The target is a DUF503 domain-containing protein from Chloroflexota.

Target sequence: MIVSVCKLFLILPSRSLKDKRRIVRSLTEKAASRFRISVSEVDSNDVPAAAVIGMSSVSSESRHANSIIDRAIEFIQAERPDIEMMDVERETLTGF

Starting nanobody, numbered sequentially along the chain: EVQLVESGGGLVQAGGSLRLSCVASGITLSNKFLAWYRQPPGNERDWVATIFRERTFYADSVKGRFTVSRDNAKNTLYLQMNSLEPEDTATYYCWDFKLNIWGQGTLVTVSS

Backbone model:
Amino acid sequence: MIVSVCKLFLILPSRSLKDKRRIVRSLTEKAASRFRISVSEVDSNDVPAAAVIGMSSVSSESRHANSIIDRAIEFIQAERPDIEMMDVERETLTGF
Amino acid sequence: EVQLVESGGGLVQAGGSLRLSCVASGITLSNKFLAWYRQPPGNERDWVATIFRERTFYADSVKGRFTVSRDNAKNTLYLQMNSLEPEDTATYYCWDFKLNIWGQGTLVTVSS
Repeated sequence: MIVSVCKLFLILPSRSLKDKRRIVRSLTEKAASRFRISVSEVDSNDVPAAAVIGMSSVSSESRHANSIIDRAIEFIQAERPDIEMMDVERETLTGF
Repeated sequence: EVQLVESGGGLVQAGGSLRLSCVASGITLSNKFLAWYRQPPGNERDWVATIFRERTFYADSVKGRFTVSRDNAKNTLYLQMNSLEPEDTATYYCWDFKLNIWGQGTLVTVSS
């Protein structure tokens, strides 16, 4: 069993927590629905301009699991080109 | 090891000023996304101010009174606090977004 995981460190254009929650909820729901993967805000904070989004994909093949995460990242960037992706941390988990 | 250490807290009268420092070791603070939080006695941590590159952001409760800045040569984050009010009484923490690490905090007490 292969699990591909990532954290996306996002700099948001939001100036209020209400606006941040709207943006993050929209991104997480759309990515989860589009790719049928687990997507959630992680390491939550009260800073309007910053969010961390976690994603995970499960497959029998690492190429497939990683490909789904790649496409989800590209989807997020295309959906909100006004968001800066400050950093991406990734890992492929094997041996399960 | 990466550490953030706050200092500059103390007792000050309402209307006074303080400058807090957050000194980093094990990382360079330049261009990082950094924030100040505060925790009033018996309450949750509240966001205060953020600096990322040249951009600064402030909570509404501190706008016009507080200024966040960074000195790259000293690897230090600052919070200049002016026109202090008793409601500003809290332990103040600095925070690094990427590493999700906190300093130990510095206590600010504002008396009437």

All structures and binding effects described here are predicted by computation, not measured in a laboratory.

## Candidate 1: F33A

The binder's Phe33, in CDR1, rests against the target's Ile11, Val47 and Ala50. What happens when F33A cuts it back to a methyl group?

Result: The candidate scores below the starting design, which remains the working design. Ala33 reaches only the target's Met86, and the binder's Trp47 loses touch with Val47. Other binder residues pick up Ile11 and Val47, but they probably cannot replace the ring's coverage of this nonpolar patch.

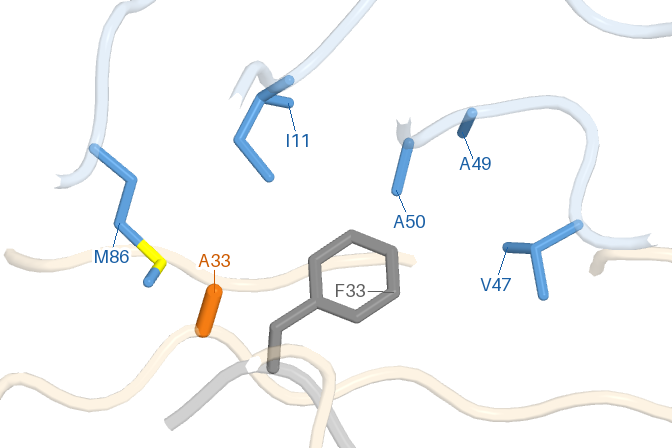
F33A with the old side chain in gray, the new one in orange, and target residues including Ile11, Val47, Ala50 and Met86 in blue. Throughout, dashed lines are the polar contacts of just the one model drawn; some don't hold up in repeat predictions, and the text doesn't count them.

## Candidate 2: F97L

In CDR3, the binder's Phe97 lies against the target's Phe9, Ala50, Ala51, Val52 and Met86. How does the smaller, nonaromatic leucine of F97L compare?

Result: The mutation is predicted to be neutral and is not kept. Leu97 retains only Ala50 and Met86. The contacts do not explain why this costs so little, though a hydrophobic side chain may be enough here.

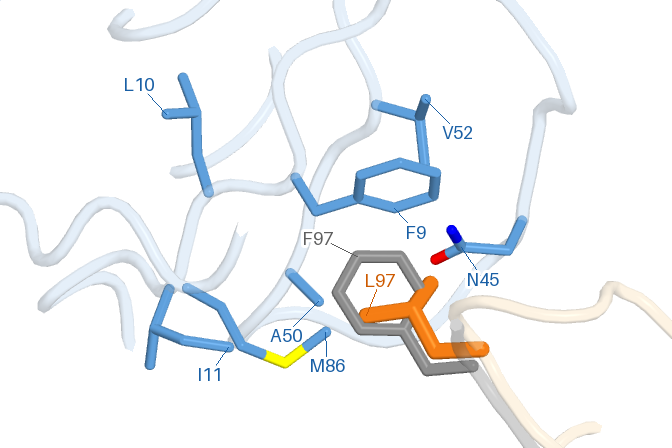
F97L among target residues including Phe9, Ala50, Val52 and Met86.

## Candidate 3: K98R

The binder's Lys98, also in CDR3, touches the target's Phe9 and forms salt bridges with Asp87 and Glu89. Does it matter if K98R supplies the positive charge through arginine?

Result: This candidate scores above the working design and takes its place. Arg98 has the same partners, while the binder's Trp95 gains contact with the target's Val47. Arginine's broad, flat guanidinium group may span the neighboring carboxylates better than lysine's compact amine.

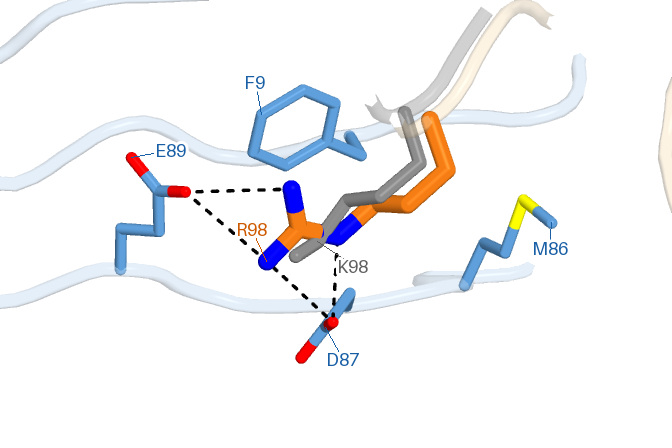
K98R beside the target's Phe9, Met86, Asp87 and Glu89.

## Candidate 4: A35L

Ala35, in the binder's CDR1, only grazes the target's Val47. What does the larger side chain of A35L do?

Result: It is predicted to be strongly deleterious, so Ala35 stays. Leu35 does make fuller contact with Val47, and the binder's Arg55 gains a hydrogen bond to the backbone of target Leu12, but the binder's Trp95 loses the target's Asn45. The added bulk likely crowds a tight space and disturbs its neighbors.

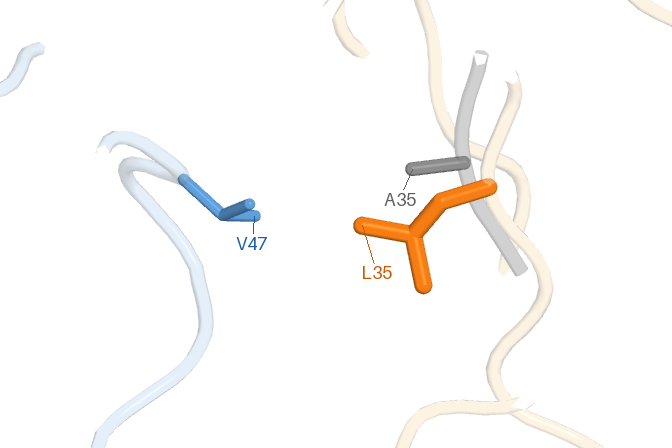
A35L next to the target's Val47.

## Candidate 5: F33D

In the working design, the binder's Phe33 covers the target's Ile11, Val47, Ala49 and Ala50. What follows when F33D puts a negative charge there?

Result: The candidate scores far below the working design and is dropped. The nanobody is modelled in a different pose, with Asp33 just brushing Val47. A short carboxylate probably suits this patch poorly, since it covers little surface and is costly to remove from water.

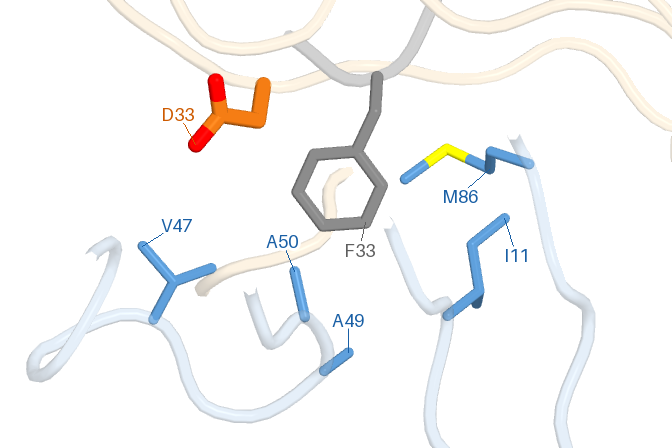
F33D with the target's Ile11, Val47, Ala49 and Ala50.

## Candidate 6: F52Y

The binder's Phe52, in CDR2, sits against the target's Ile11 and Glu84. What is the effect of adding a hydroxyl with F52Y?

Result: The mutation is predicted to be beneficial and joins K98R in the working design. Tyr52 keeps the ring's contacts, adds the target's Met86 and forms a hydrogen bond with Glu84. Tyrosine seems suited to this boundary between nonpolar and acidic surface, and the gain comes despite Asp46 of the binder drawing near Asp46 of the target.

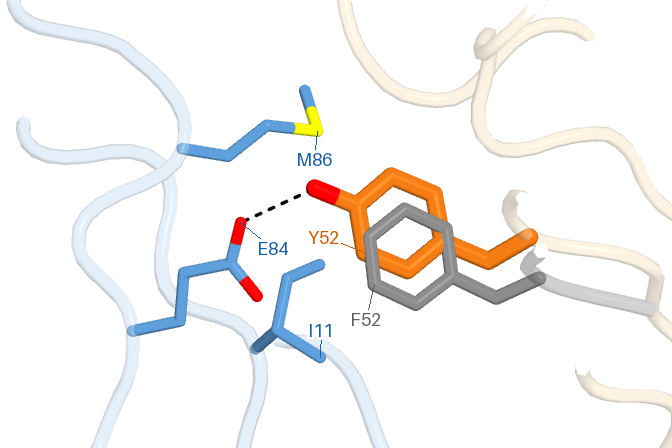
F52Y near the target's Ile11, Glu84 and Met86.

## Candidate 7: R98K

The binder's Arg98 now contacts the target's Phe9, Met86 and Asp87, with salt bridges to Asp87 and Glu89. With Tyr52 in place, how does going back to lysine through R98K fare?

Result: Lysine scores below arginine again, and Arg98 stays. Lys98 forms the same salt bridges and still touches Phe9, though not Met86. This suggests that the shape and reach of the charged group matter, beyond the charge itself.

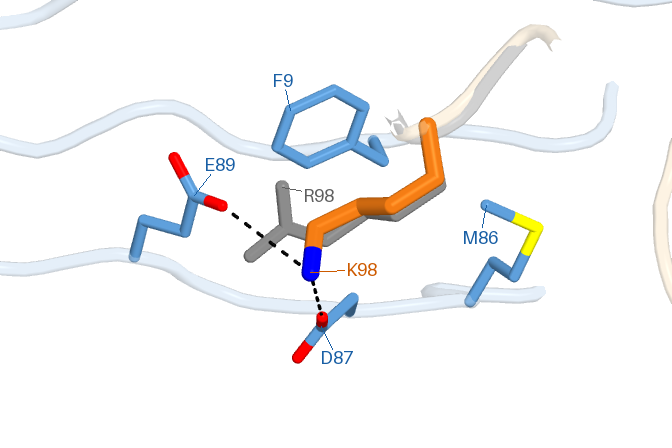
R98K with the target's Phe9, Met86, Asp87 and Glu89.

## Candidate 8: R55D

Arg55, in the binder's CDR2, forms a salt bridge with the target's Glu84. What happens when R55D reverses its charge?

Result: The candidate scores about level with the working design, which is unchanged. Asp55 has no lasting contact with the target, and several contacts shift elsewhere. The lost salt bridge may be worth little because the binder's Tyr52 and Arg53 already engage Glu84.

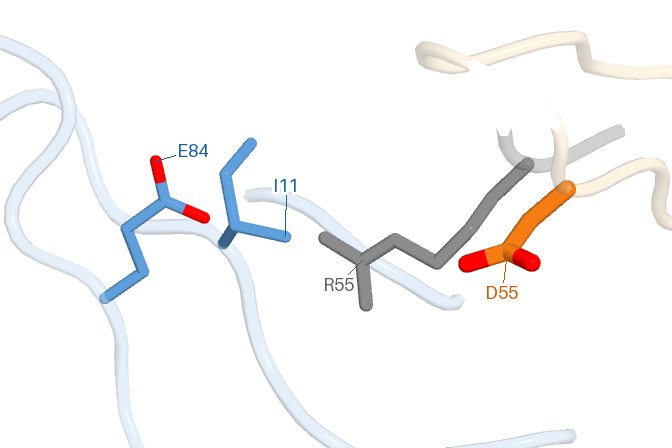
R55D alongside the target's Ile11 and Glu84.

## Candidate 9: R98V

The binder's Arg98 combines contact with the target's Phe9 and Met86 with salt bridges to Asp87 and Glu89. How does the short, nonpolar valine of R98V perform?

Result: The change is predicted to be deleterious and is set aside. Val98 still touches Phe9, Met86 and Asp87 but cannot form salt bridges, and the binder's Phe97 loses Met86. Nonpolar contact alone appears to be a poor substitute for arginine's pairing with the acidic residues.

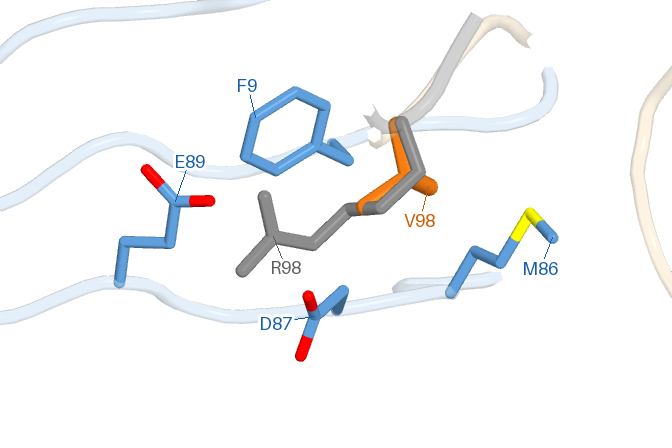
R98V against the target's Phe9, Met86, Asp87 and Glu89.

## Candidate 10: R53K

In CDR2, the binder's Arg53 makes a salt bridge with the target's Glu84. Does the exchange for lysine in R53K make a difference?

Result: The predicted effect is neutral, and Arg53 is retained. Lys53 preserves the salt bridge, although the binder's Arg55 loses its own to Glu84. Either positive side chain seems to serve here, in contrast to position 98.

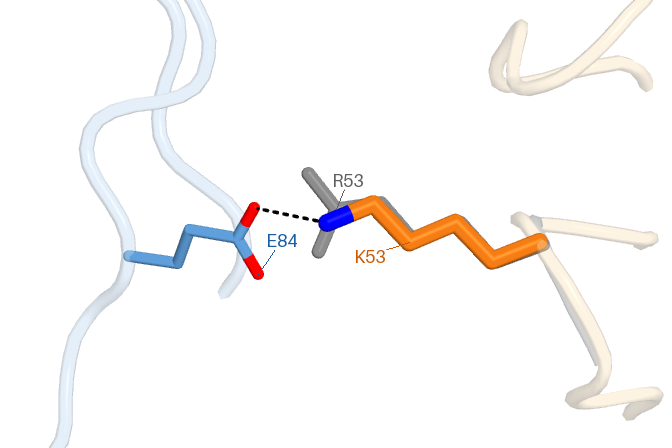
R53K and the target's Glu84.

## Candidate 11: F33W

The ring of the binder's Phe33 meets the target's Ile11, Val47 and Ala50. What comes of enlarging it with F33W?

Result: This candidate scores far below the working design, so Phe33 stays. Trp33 keeps those partners and adds Ala49 and Met86, so the contacts do not account for the drop. The larger indole may fit only with strain, as touching more residues need not mean fitting them better.

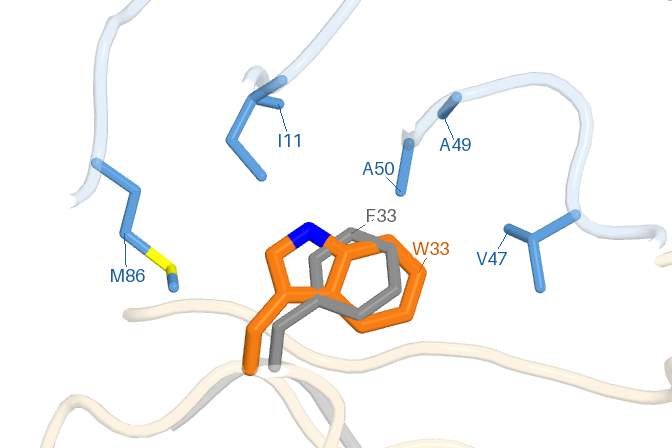
F33W among the target's Ile11, Val47, Ala49, Ala50 and Met86.

## Candidate 12: R98Q

The binder's Arg98 pairs with the target's Asp87 and Glu89 while lying against Phe9 and Met86. How does R98Q, with its polar but uncharged glutamine, compare?

Result: Glutamine scores below arginine and is not adopted. Gln98 touches Phe9 and forms a hydrogen bond with Asp87, but the salt bridges and the Met86 contact are gone. Together with lysine and valine, it suggests that this site prefers arginine's combination of charge, length and shape.

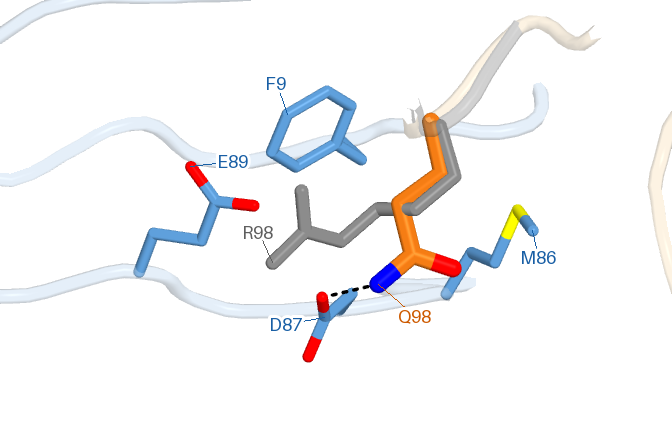
R98Q beside the target's Phe9, Met86, Asp87 and Glu89.

## Candidate 13: F57Q

Phe57, in the binder's CDR2, has no consistent contact with the target. What does a flexible polar side chain do there in F57Q?

Result: The mutation is predicted to be beneficial, making K98R/F52Y/F57Q the working design. Gln57 forms a hydrogen bond with the backbone of target Ser14, and the binder's Arg55 gains one with the backbone of Leu12. The close approach of the two chains' Asp46 residues also disappears. An amide can pair with exposed loop backbone as a phenyl ring cannot, which plausibly helps anchor this edge.

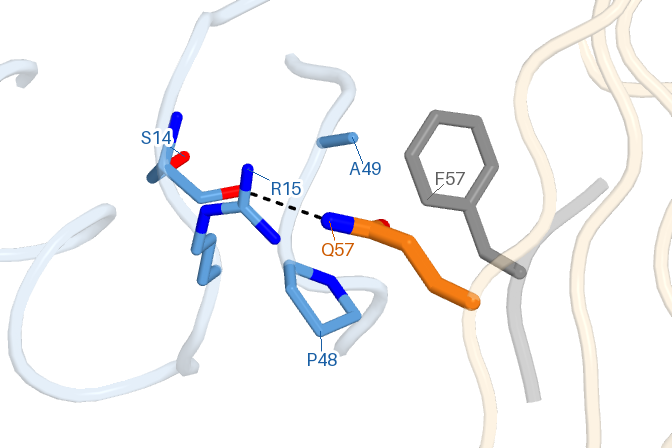
F57Q near the target's Ser14, Arg15, Pro48 and Ala49.

## Candidate 14: F33I

The binder's Phe33 spans the target's Ile11, Val47, Ala49 and Ala50. What happens when F33I replaces the ring with a branched hydrophobic side chain?

Result: The predicted effect is strongly deleterious, and the mutation is discarded. Ile33 holds on to Ile11 alone, while the binder's Phe97 loses contact with that residue. Hydrophobicity is apparently not enough, and the patch seems to need the reach and flat shape of a phenyl ring.

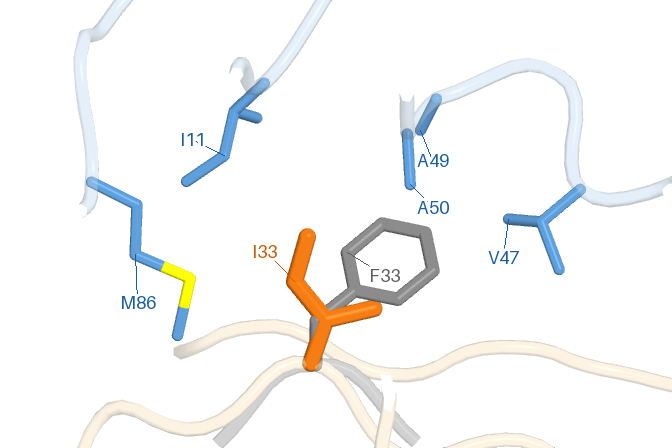
F33I with the target's Ile11, Val47, Ala49 and Ala50.

## Candidate 15: F33R

The binder's Phe33 lies on the target's Ile11, Val47, Ala49 and Ala50. How does the long, positively charged arginine of F33R fare?

Result: It scores far below the working design and is not kept. The complex cannot be modelled reliably, so no contacts can be assigned to Arg33. A charge probably sits badly on this nonpolar surface, where even uncharged replacements fall short of phenylalanine.

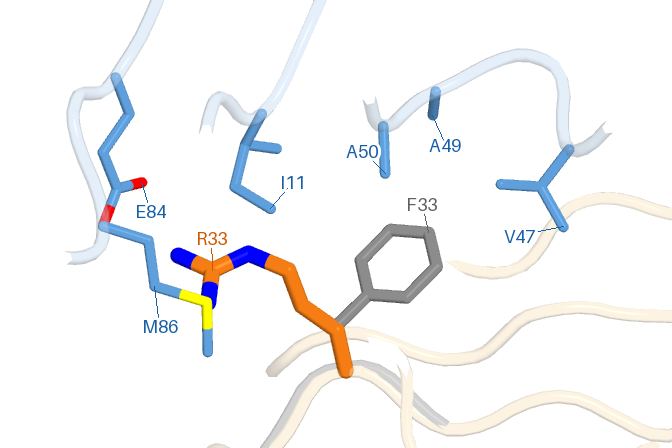
F33R overlaid on the working design's pose, with target residues including Ile11, Val47, Ala50 and Glu84.

## Candidate 16: Y52A

The binder's Tyr52 leans on the target's Ile11 and Glu84 and forms a hydrogen bond with the latter. What does removing both ring and hydroxyl through Y52A do?

Result: The candidate falls far below the working design in score, so Tyr52 stays. Ala52 makes no sustained contact with the target, and the binder's Phe97 loses Ile11. Read alongside the comparison with phenylalanine, this suggests that the ring provides the base of the interaction and the hydroxyl adds to it.

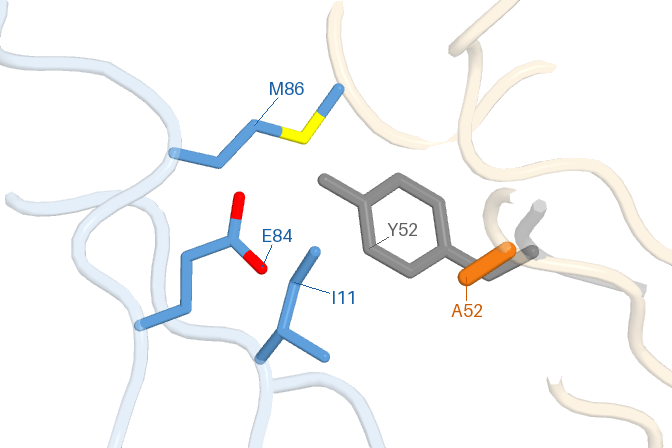
Y52A by the target's Ile11, Glu84 and Met86.

## Candidate 17: N100L

Asn100, in the binder's CDR3, makes only glancing contact with the target's Asn45. What is the effect of making it nonpolar with N100L?

Result: The change is predicted to be deleterious, and Asn100 is retained. Leu100 reaches the target's Phe9 and Asp43, but the binder's Trp95 loses contact with Asn45 and its Tyr37 loses a hydrogen bond to that residue's backbone. The new contacts may come at the price of a poorer fit along this target loop.

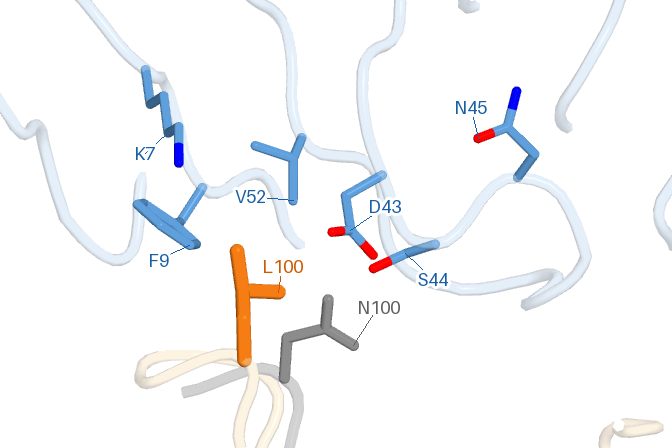
N100L among target residues including Phe9, Asp43, Ser44 and Asn45.

## What does this target want from a binder?

The best design overall is K98R/F52Y/F57Q, which scores far above the starting nanobody and has a confidently predicted interface.

Final sequence: EVQLVESGGGLVQAGGSLRLSCVASGITLSNKFLAWYRQPPGNERDWVATIYRERTQYADSVKGRFTVSRDNAKNTLYLQMNSLEPEDTATYYCWDFRLNIWGQGTLVTVSS

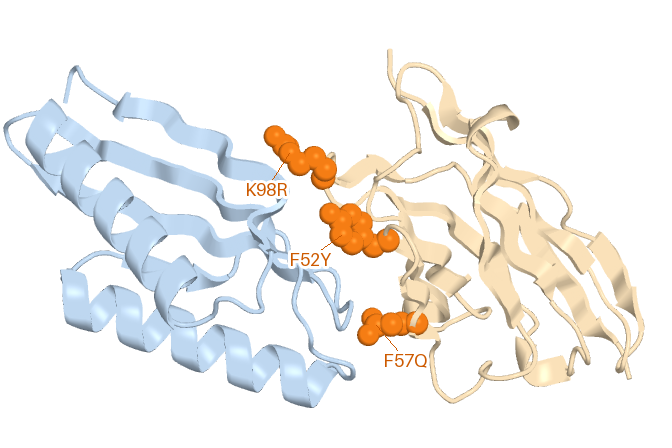
The whole final complex, with the target in pale blue, the binder in pale orange and the side chains changed by K98R/F52Y/F57Q as orange spheres.

The predictions favor a closely fitted aromatic center. Binder position 33 is the most demanding, with phenylalanine preferred to every alternative tried on the target's Ile11, Val47, Ala49 and Ala50. Position 52 does best with tyrosine, which touches Ile11 and forms a hydrogen bond with Glu84. Position 97 covers the nonpolar surface around the target's Ala50 and Met86 and accepts phenylalanine or leucine. The binder's Tyr37, Trp47 and Trp95 line the target loop from Asn45 to Pro48, although they are not themselves tested.

Around this center, the predictions favor arginine at binder position 98 for the target's Asp87 and Glu89, and glutamine at 57 for the backbone of Ser14. Position 53 pairs with Glu84 through arginine or lysine. Position 55 tolerates charge reversal, but that test precedes F57Q and the backbone hydrogen bonds that Arg55 makes with the target's Leu12 and Ser14 in the final design.

They disfavor charge or a change of size and shape at binder position 33, loss of the ring at 52, lysine, valine or glutamine at 98, and leucine at 35 or 100, where added contact comes with a lower score.